# A nanobody against a PqqD family protein

The starting design was a 121-residue nanobody (VHH) with no settled position on its target, a PqqD family protein from Pseudorhodoplanes sp. The target sequence may represent a single domain of that protein.

Target sequence: MSVTAVGTTGVGVTVDSVLVRDMTVAAAPIDSGVAVLDLRAGNYVALNAVAGEIWFMLSEPRRVNEIFDILAADYGVGRATLLRDVLPFLQTLVDKRLVRPLDRSEIR

Starting nanobody: QVQLVESGGGLVQAGGSLRLSCAASGRIFISSKMGWFRQAPGKEREFVAVVRLLGGSTDYAHSVKGRFTISRDNAKNTVYLQMNSLKPEDTAVYYCAVLDSDLFDNPETYWGQGTQVTVSS

Predicted structure:
Amino acid sequence: MSVTAVGTTGVGVTVDSVLVRDMTVAAAPIDSGVAVLDLRAGNYVALNAVAGEIWFMLSEPRRVNEIFDILAADYGVGRATLLRDVLPFLQTLVDKRLVRPLDRSEIR
Amino acid sequence: QVQLVESGGGLVQAGGSLRLSCAASGRIFISSKMGWFRQAPGKEREFVAVVRLLGGSTDYAHSVKGRFTISRDNAKNTVYLQMNSLKPEDTAVYYCAVLDSDLFDNPETYWGQGTQVTVSS
Repeated sequence: MSVTAVGTTGVGVTVDSVLVRDMTVAAAPIDSGVAVLDLRAGNYVALNAVAGEIWFMLSEPRRVNEIFDILAADYGVGRATLLRDVLPFLQTLVDKRLVRPLDRSEIR
Repeated sequence: QVQLVESGGGLVQAGGSLRLSCAASGRIFISSKMGWFRQAPGKEREFVAVVRLLGGSTDYAHSVKGRFTISRDNAKNTVYLQMNSLKPEDTAVYYCAVLDSDLFDNPETYWGQGTQVTVSS
């Protein structure tokens, strides 16, 4: 059973989705968090420190539930808060093509 | 909307202690901080202490470090400021603040009404 983020068109990110950062995207630390550069478009997105940690978890394929488990273990944050705040953030990264969902044929 | 309700201010002798409380209601993002600022008459509002909602790490103004302790009760969405070894220069209106920020670093600040702390010599 999957939870779909609000505002999804075509592809909905769920807690069972496996995500990874797009290989063409660069990132660098900044004072407030992380700057992420879409090399194809030449645009960037600023992420705060928490979002930057999530971004770096996506250096390798990660199931959304795994991201949630890491955040809960490291920071004591409840699942309801993660669904409310993190799931829509991940959907936005996918919508902006900064992060890519893997289908079942791509998962090892 | 975030609403903040402060309590615990009052009059205390130098060397004494007070504990301030601030209860927050409404939506507060996980990347937010809660904390305290103060303003003495004729002076600008200054930072006192902050705690991050995620992970609970804290930071303090140099002038209060070692005397004041900020803490948080997640179940009640409440922060506290334990003020020990109070000095007359700590006299101010103390304001609770939520420094809210979404994950795309779009900041918003919410303030309480303030509570008076007066330290007599």

All structures and effects here were computed rather than measured, by predicting each complex and comparing how the interfaces were rated. Each mutant was made from the working design, meaning the best one up to that point. Residues are numbered sequentially along each chain, without an antibody numbering scheme.

## The binder's CDR loops

The first mutant carried F104P and D105Y, exchanging an aromatic ring in CDR3 for proline and the adjacent acid for tyrosine. Neither original residue had contacts that could be trusted. The calculation disfavored the pair, and the starting sequence remained the working design. The mutant had no reliable placement either, so the structures offered no explanation.

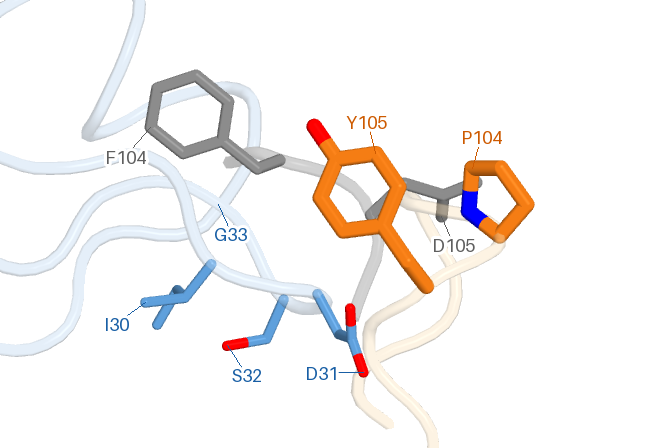
F104P and D105Y near target Ile30, Asp31, Ser32 and Gly33, with old side chains in gray, new ones in orange and target residues in blue. In every panel, a dashed line is a polar contact in that particular model; the text follows the consensus of the predictions, so the two can differ.

Next came I30M in CDR1 with L103F in CDR3, again replacing residues with no assignable partners. Predicted affinity rose sharply, and this became the working design. The nanobody now sat in a defined way against a largely helical surface. Its Phe103 lay against target Val50, Ala51, Ile54, Asp85, Val86 and Phe89, and made a main-chain hydrogen bond with the backbone of target Asn48. Binder Met30 covered target Val77, Thr81, Asp85 and Val86, with a backbone hydrogen bond to Asp85. A broad ring and a flexible, unbranched chain probably fitted this mostly nonpolar surface better than the branched originals, although their contributions could not be separated.

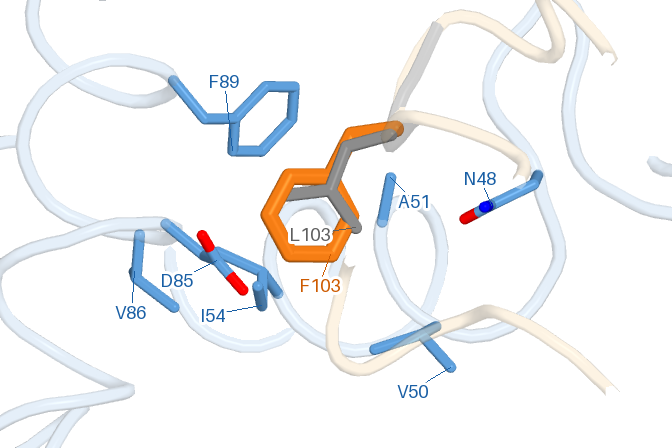
L103F among target Asn48, Val50, Ala51, Ile54, Asp85, Val86 and Phe89.

## The nonpolar surface around target Phe89

G55E in CDR2 was then combined with F104V. Binder Gly55 had only grazed target Tyr75, whereas Phe104 had rested on target Leu47, Phe89, Thr92 and Leu93. By the model, this mutant was far less likely to bind. It lost its defined position on the target. Valine may have been too short to span the surface under the ring, but the charge and bulk added at position 55 could also have been responsible.

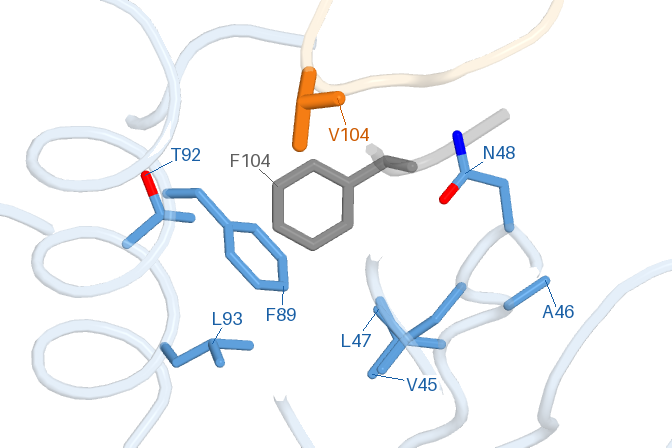
F104V with nearby target residues, including Val45, Leu47, Phe89, Thr92 and Leu93.

Another mutant paired I28V with F104E. Ile28, in CDR1, had hydrogen-bonded through its backbone to target Arg84, while Phe104 had occupied the patch around target Leu47 and Phe89. The predicted effect was strongly negative, and no dependable complex emerged. Valine can offer the same backbone bond as isoleucine, so the likelier cause was the glutamate, whose charge would be costly to bury among nonpolar side chains. Neither substitution was tested alone.

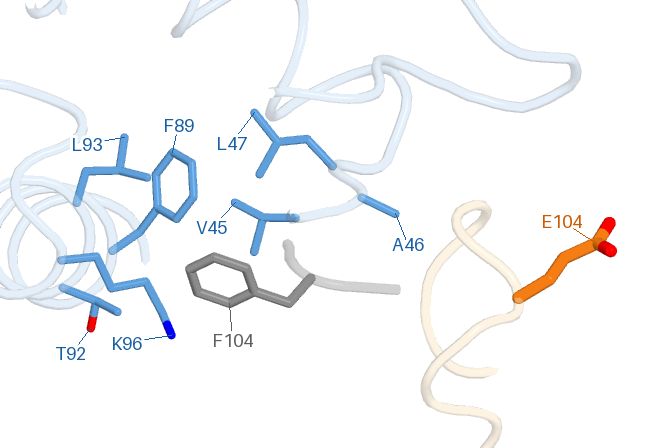
F104E beside target residues that include Leu47, Phe89, Thr92, Leu93 and Lys96.

L54Y and F103Y introduced two tyrosines at once. Leu54, in CDR2, had leaned on target Val50, Tyr75 and Val77, and Phe103 had filled the pocket lined by target Ala51, Ile54, Val86 and Phe89. The combination was predicted to be very damaging. The nanobody could no longer be placed with confidence. Either a bulkier residue at 54 or a hydroxyl at 103 might have spoiled the fit.

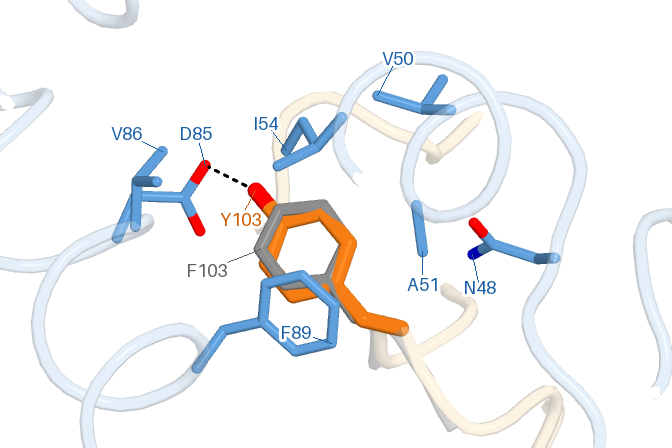
F103Y, from the mutant also carrying L54Y, with target Asn48, Val50, Ala51, Ile54, Asp85, Val86 and Phe89.

F103Y was also made alone, adding just a hydroxyl to the ring in that pocket. Predicted affinity fell steeply, and the binding mode again became uncertain. This substitution was therefore enough to account for the previous result, leaving the effect of L54Y unknown. The pocket probably had neither room nor a hydrogen-bonding partner for a polar group at the tip of the ring.

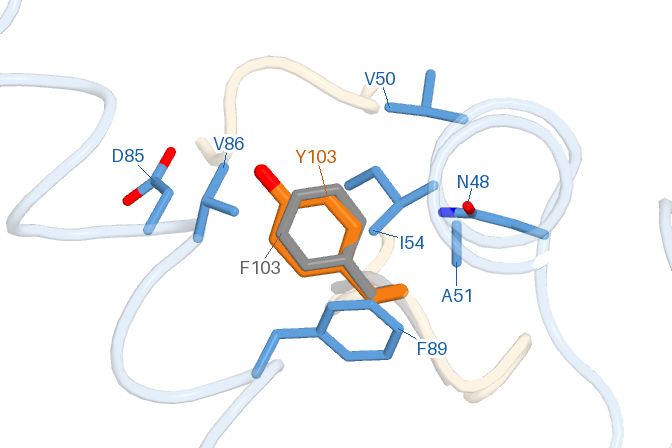
F103Y alone, surrounded by target residues including Val50, Ala51, Ile54, Val86 and Phe89.

M30W with F103W put tryptophan in place of both the methionine lying across target Val77, Thr81, Asp85 and Val86 and the phenylalanine in the adjoining pocket. The calculation strongly disfavored this mutant and found no convincing arrangement for it. Both old side chains had touched target Asp85 and Val86, so two large indoles may have crowded the same stretch of helix, though either might have been too much by itself.

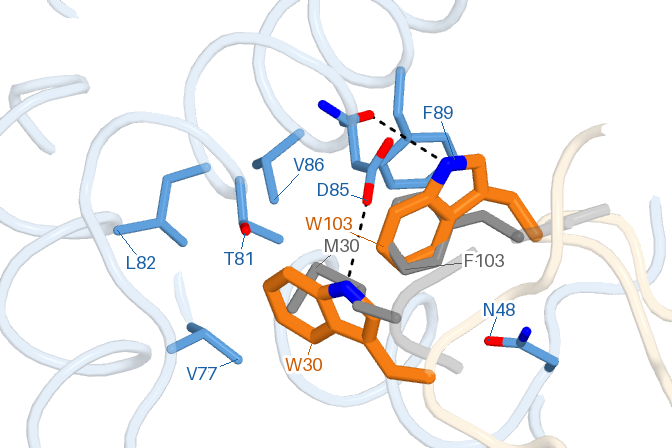
M30W and F103W with target Asn48, Val77, Thr81, Leu82, Asp85, Val86 and Phe89.

## The helix bearing target Arg84 and Asp85

R27N replaced a long, positively charged CDR1 side chain with a short, neutral one. Binder Arg27 had formed a salt bridge with target Asp85 and a hydrogen bond to the backbone of target Arg84, lying against that arginine despite their like charges. Predicted affinity fell. Asn27 made only glancing contact with Arg84, which suggested that the salt bridge and hydrogen bond had been worth more than any relief from repulsion.

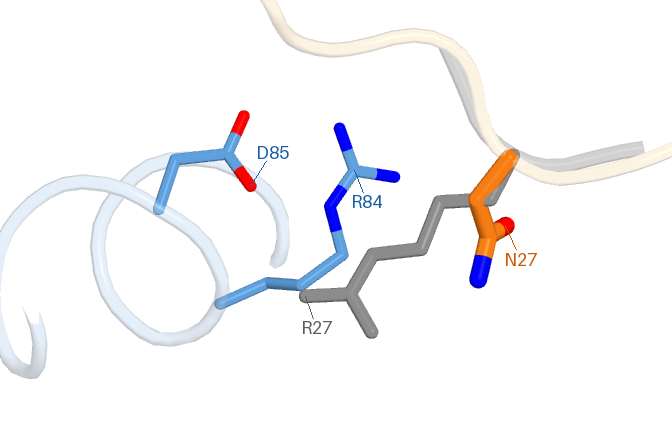
R27N next to target Arg84 and Asp85.

M30I restored the original isoleucine and was accompanied by D100E in CDR3. Met30 had reached from target Val77 to the helix at Thr81, Asp85 and Val86, while Asp100 had no consistent partner on the target. The mutant was much less likely to bind, by the model. It had no clear docking position even with Phe103 present. That was consistent with a need for methionine's reach and flexibility, but Glu100 could also have disturbed the shape of CDR3.

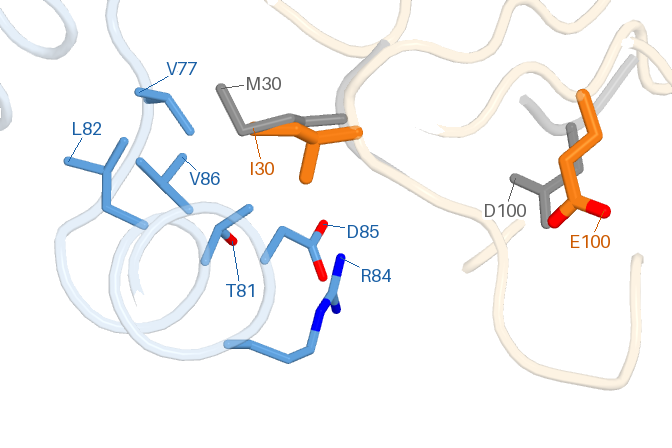
M30I and D100E, shown with target Val77, Thr81, Leu82, Arg84, Asp85 and Val86.

M30F and F103Q placed a ring where methionine had met this helix, and a polar amide where phenylalanine had met target Ile54, Val86 and Phe89. A large drop in predicted affinity followed, and the complex was again poorly defined. Glutamine seemed a poor match for a nonpolar pocket, so the result said little about phenylalanine at position 30.

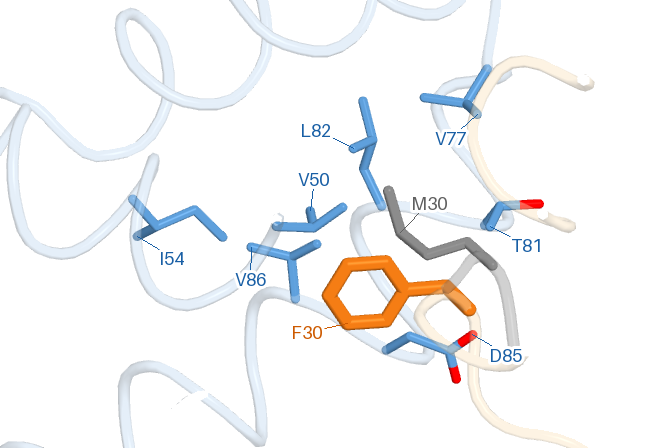
M30F among target Val50, Ile54, Val77, Thr81, Leu82, Asp85 and Val86.

## The margins of the interface

P107E changed a proline late in CDR3 that had made no lasting contact with the target. The substitution was predicted to be advantageous and joined Met30 and Phe103 in the working design. Glu107 had no regular partner on the target either, so the contacts did not explain the gain. An effect on loop flexibility or overall charge was possible.

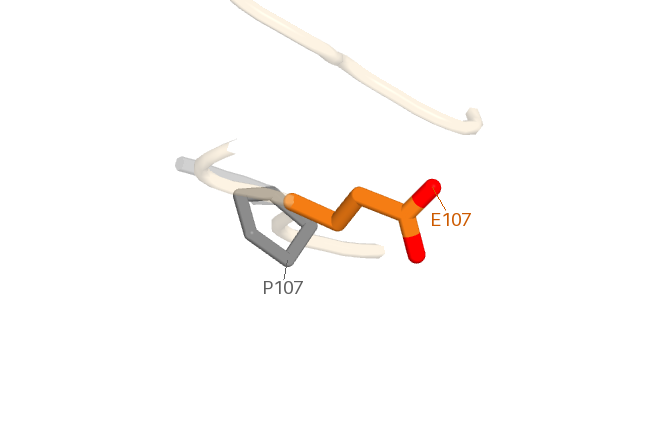
P107E, with no target residue close enough to be drawn.

I28P put a proline into CDR1, at the residue whose backbone had bonded to target Arg84. Its predicted effect was strongly negative. Pro28 still made a backbone hydrogen bond to Arg84, leaving no obvious cause among the contacts. Proline restricts the main chain and lacks an amide hydrogen, and it may have strained the loop carrying Arg27 and Met30.

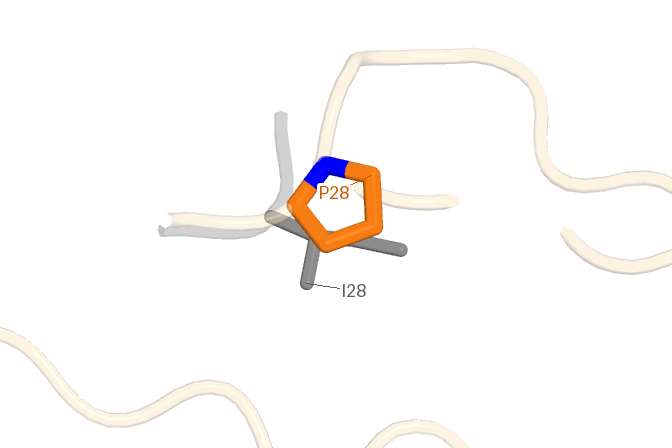
I28P in the binder, with no target residue within drawing range.

## Around target Asn48

S31I removed a hydroxyl from CDR1, where Ser31 had hydrogen-bonded to target Asn48 and touched Val50. The calculation disfavored it heavily. Ile31 kept the Val50 contact but lost the hydrogen bond, and binder Leu54 came away from target Val77. The position appeared to need a small polar group, with the larger hydrocarbon perhaps also displacing CDR2.

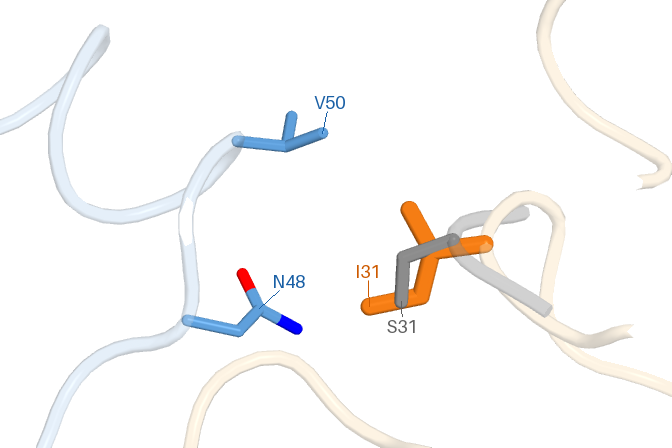
S31I beside target Asn48 and Val50.

D102S shortened and neutralized a CDR3 residue that had bonded to target Asn48 through its backbone. The model judged this mutant less likely to bind. Ser102 preserved that bond, and binder Asp105 even gained a contact with target Ala46, so no lost interaction accounted for the decline. The aspartate may have helped through its charge or by shaping the loop just ahead of Phe103.

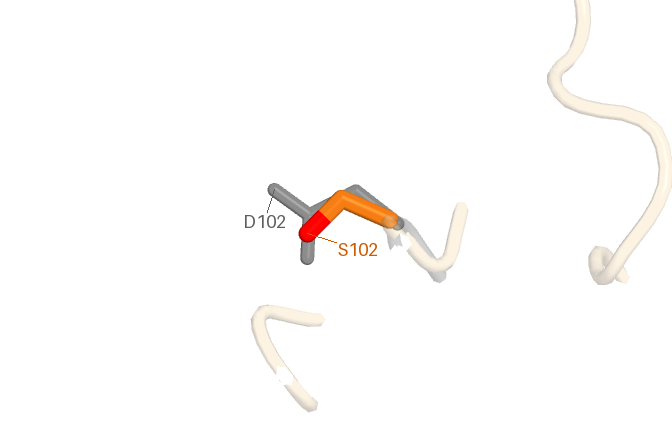
D102S, with no target residue near enough to appear.

S101Q lengthened the preceding binder residue, which had just brushed target Asn48. It was predicted to be tolerated, with essentially no change, and the working design kept its serine. Gln101 touched Asn48 just as lightly, so the extra length apparently found nothing useful to do.

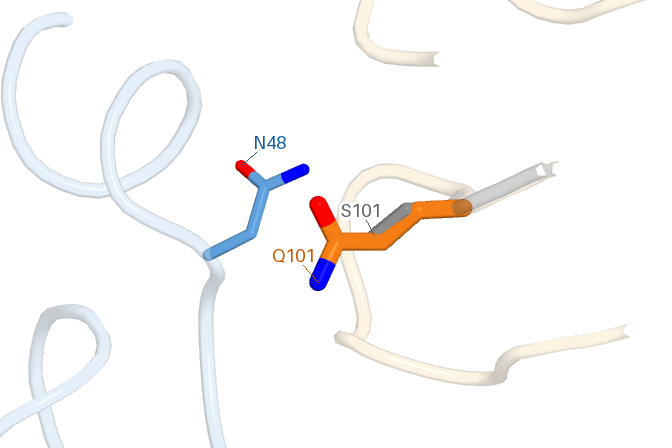
S101Q near target Asn48.

D102Y returned to the aspartate with the backbone bond to target Asn48, this time installing a large aromatic side chain. Predicted affinity fell a long way, and the nanobody had no secure placement. Both serine and tyrosine had removed the carboxylate, which supported a role for that group. Tyrosine's bulk may additionally have distorted the loop.

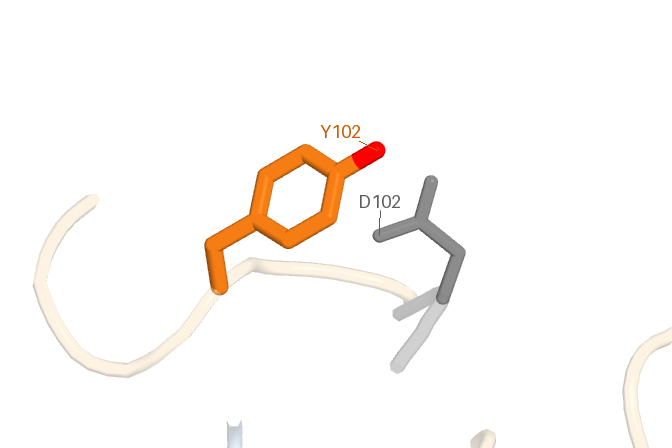
D102Y, with no target residue close enough to be shown.

S31T and S101E were made together. Binder Ser31 had contacted target Val50 and hydrogen-bonded to Asn48, which Ser101 had only skimmed. The calculation favored the pair, and both entered the working design. Thr31 retained both of serine's interactions, and Glu101 settled against Asn48. Elsewhere, binder Phe103 picked up its contact with target Ile54 again, while binder Asp105 lost one with Asn48. Threonine is branched like isoleucine but keeps a hydroxyl, which may explain why it was accommodated. The gain could have come from either substitution or both.

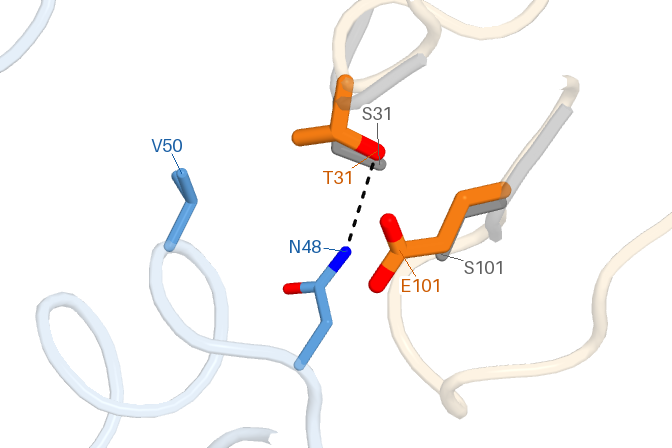
S31T and S101E with target Asn48 and Val50.

D105G removed the side chain of a CDR3 aspartate that, in this working design, had hydrogen-bonded to target Ser32. Predicted affinity rose, and the substitution was kept. Gly105 had no persistent contact with the target, and binder Glu101 no longer rested on target Asn48, so the contacts gave no reason for the improvement. Glycine may have let the backbone relax beside the two phenylalanines, or spared the cost of partly burying a charge.

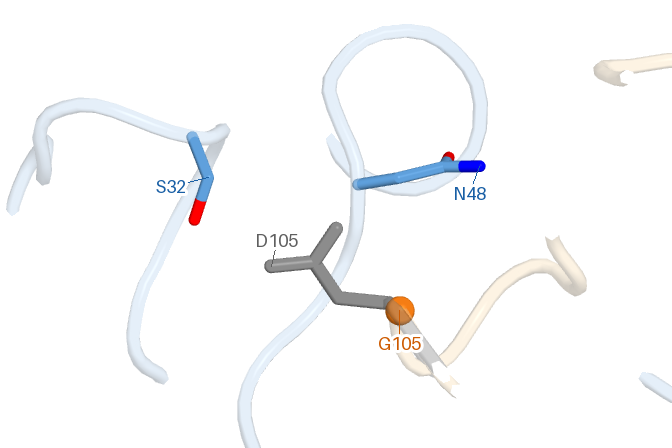
D105G with target Ser32 and Asn48.

## The interface as a whole

That mutant was the best design overall, carrying I30M, S31T, S101E, L103F, D105G and P107E. By the model it was far more likely to bind than the starting nanobody, and its interface was confidently predicted.

Final nanobody: QVQLVESGGGLVQAGGSLRLSCAASGRIFMTSKMGWFRQAPGKEREFVAVVRLLGGSTDYAHSVKGRFTISRDNAKNTVYLQMNSLKPEDTAVYYCAVLDEDFFGNEETYWGQGTQVTVSS

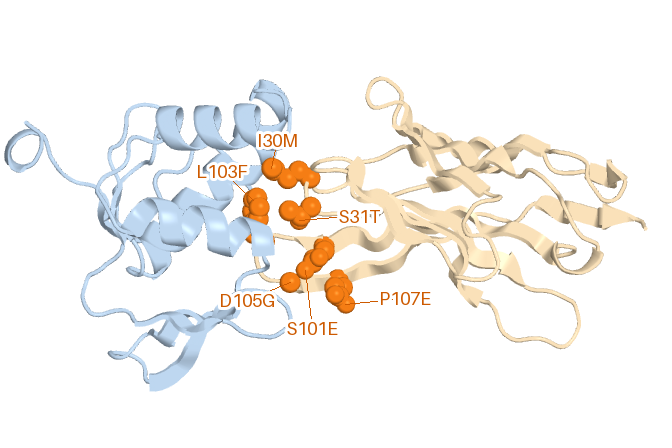
The whole final complex, with the target in pale blue, the binder in pale orange and the side chains that differ from the start as orange spheres.

The predictions favored a binder that covered the target's nonpolar surface with two adjacent CDR3 phenylalanines. Phe103 occupied the pocket formed by target Val50, Ala51, Ile54, Asp85, Val86 and Phe89, and Phe104 ended up against target Val45, Leu47, Phe89 and Thr92. Aliphatic side chains extended this core, with binder Met30 on target Thr81, Asp85 and Val86, and binder Leu54 on target Val50, Tyr75 and Val77. The evidence was cleanest for Phe103, since the other three positions were only changed in combination.

Around that core, the calculation preferred polar anchors at two places. Target Asn48 took hydrogen bonds from a small hydroxyl-bearing residue at binder position 31 and from the backbone at 102 and 103. Target Arg84 and Asp85 were held by the long, positive Arg27 and the binder backbone at 28 and 30, with Phe29 also lying against Asp85. Within CDR3, the model favored aspartate at 102, glycine at 105 and glutamate at 107, for reasons the contacts did not reveal.

The predictions argued most directly against a hydroxyl on the ring at binder position 103, proline at 28, isoleucine at 31, and loss of the charged side chains at 27 and 102. With less certainty, they also argued against oversized residues at 30 and 103, and against a small or charged replacement for the ring at 104.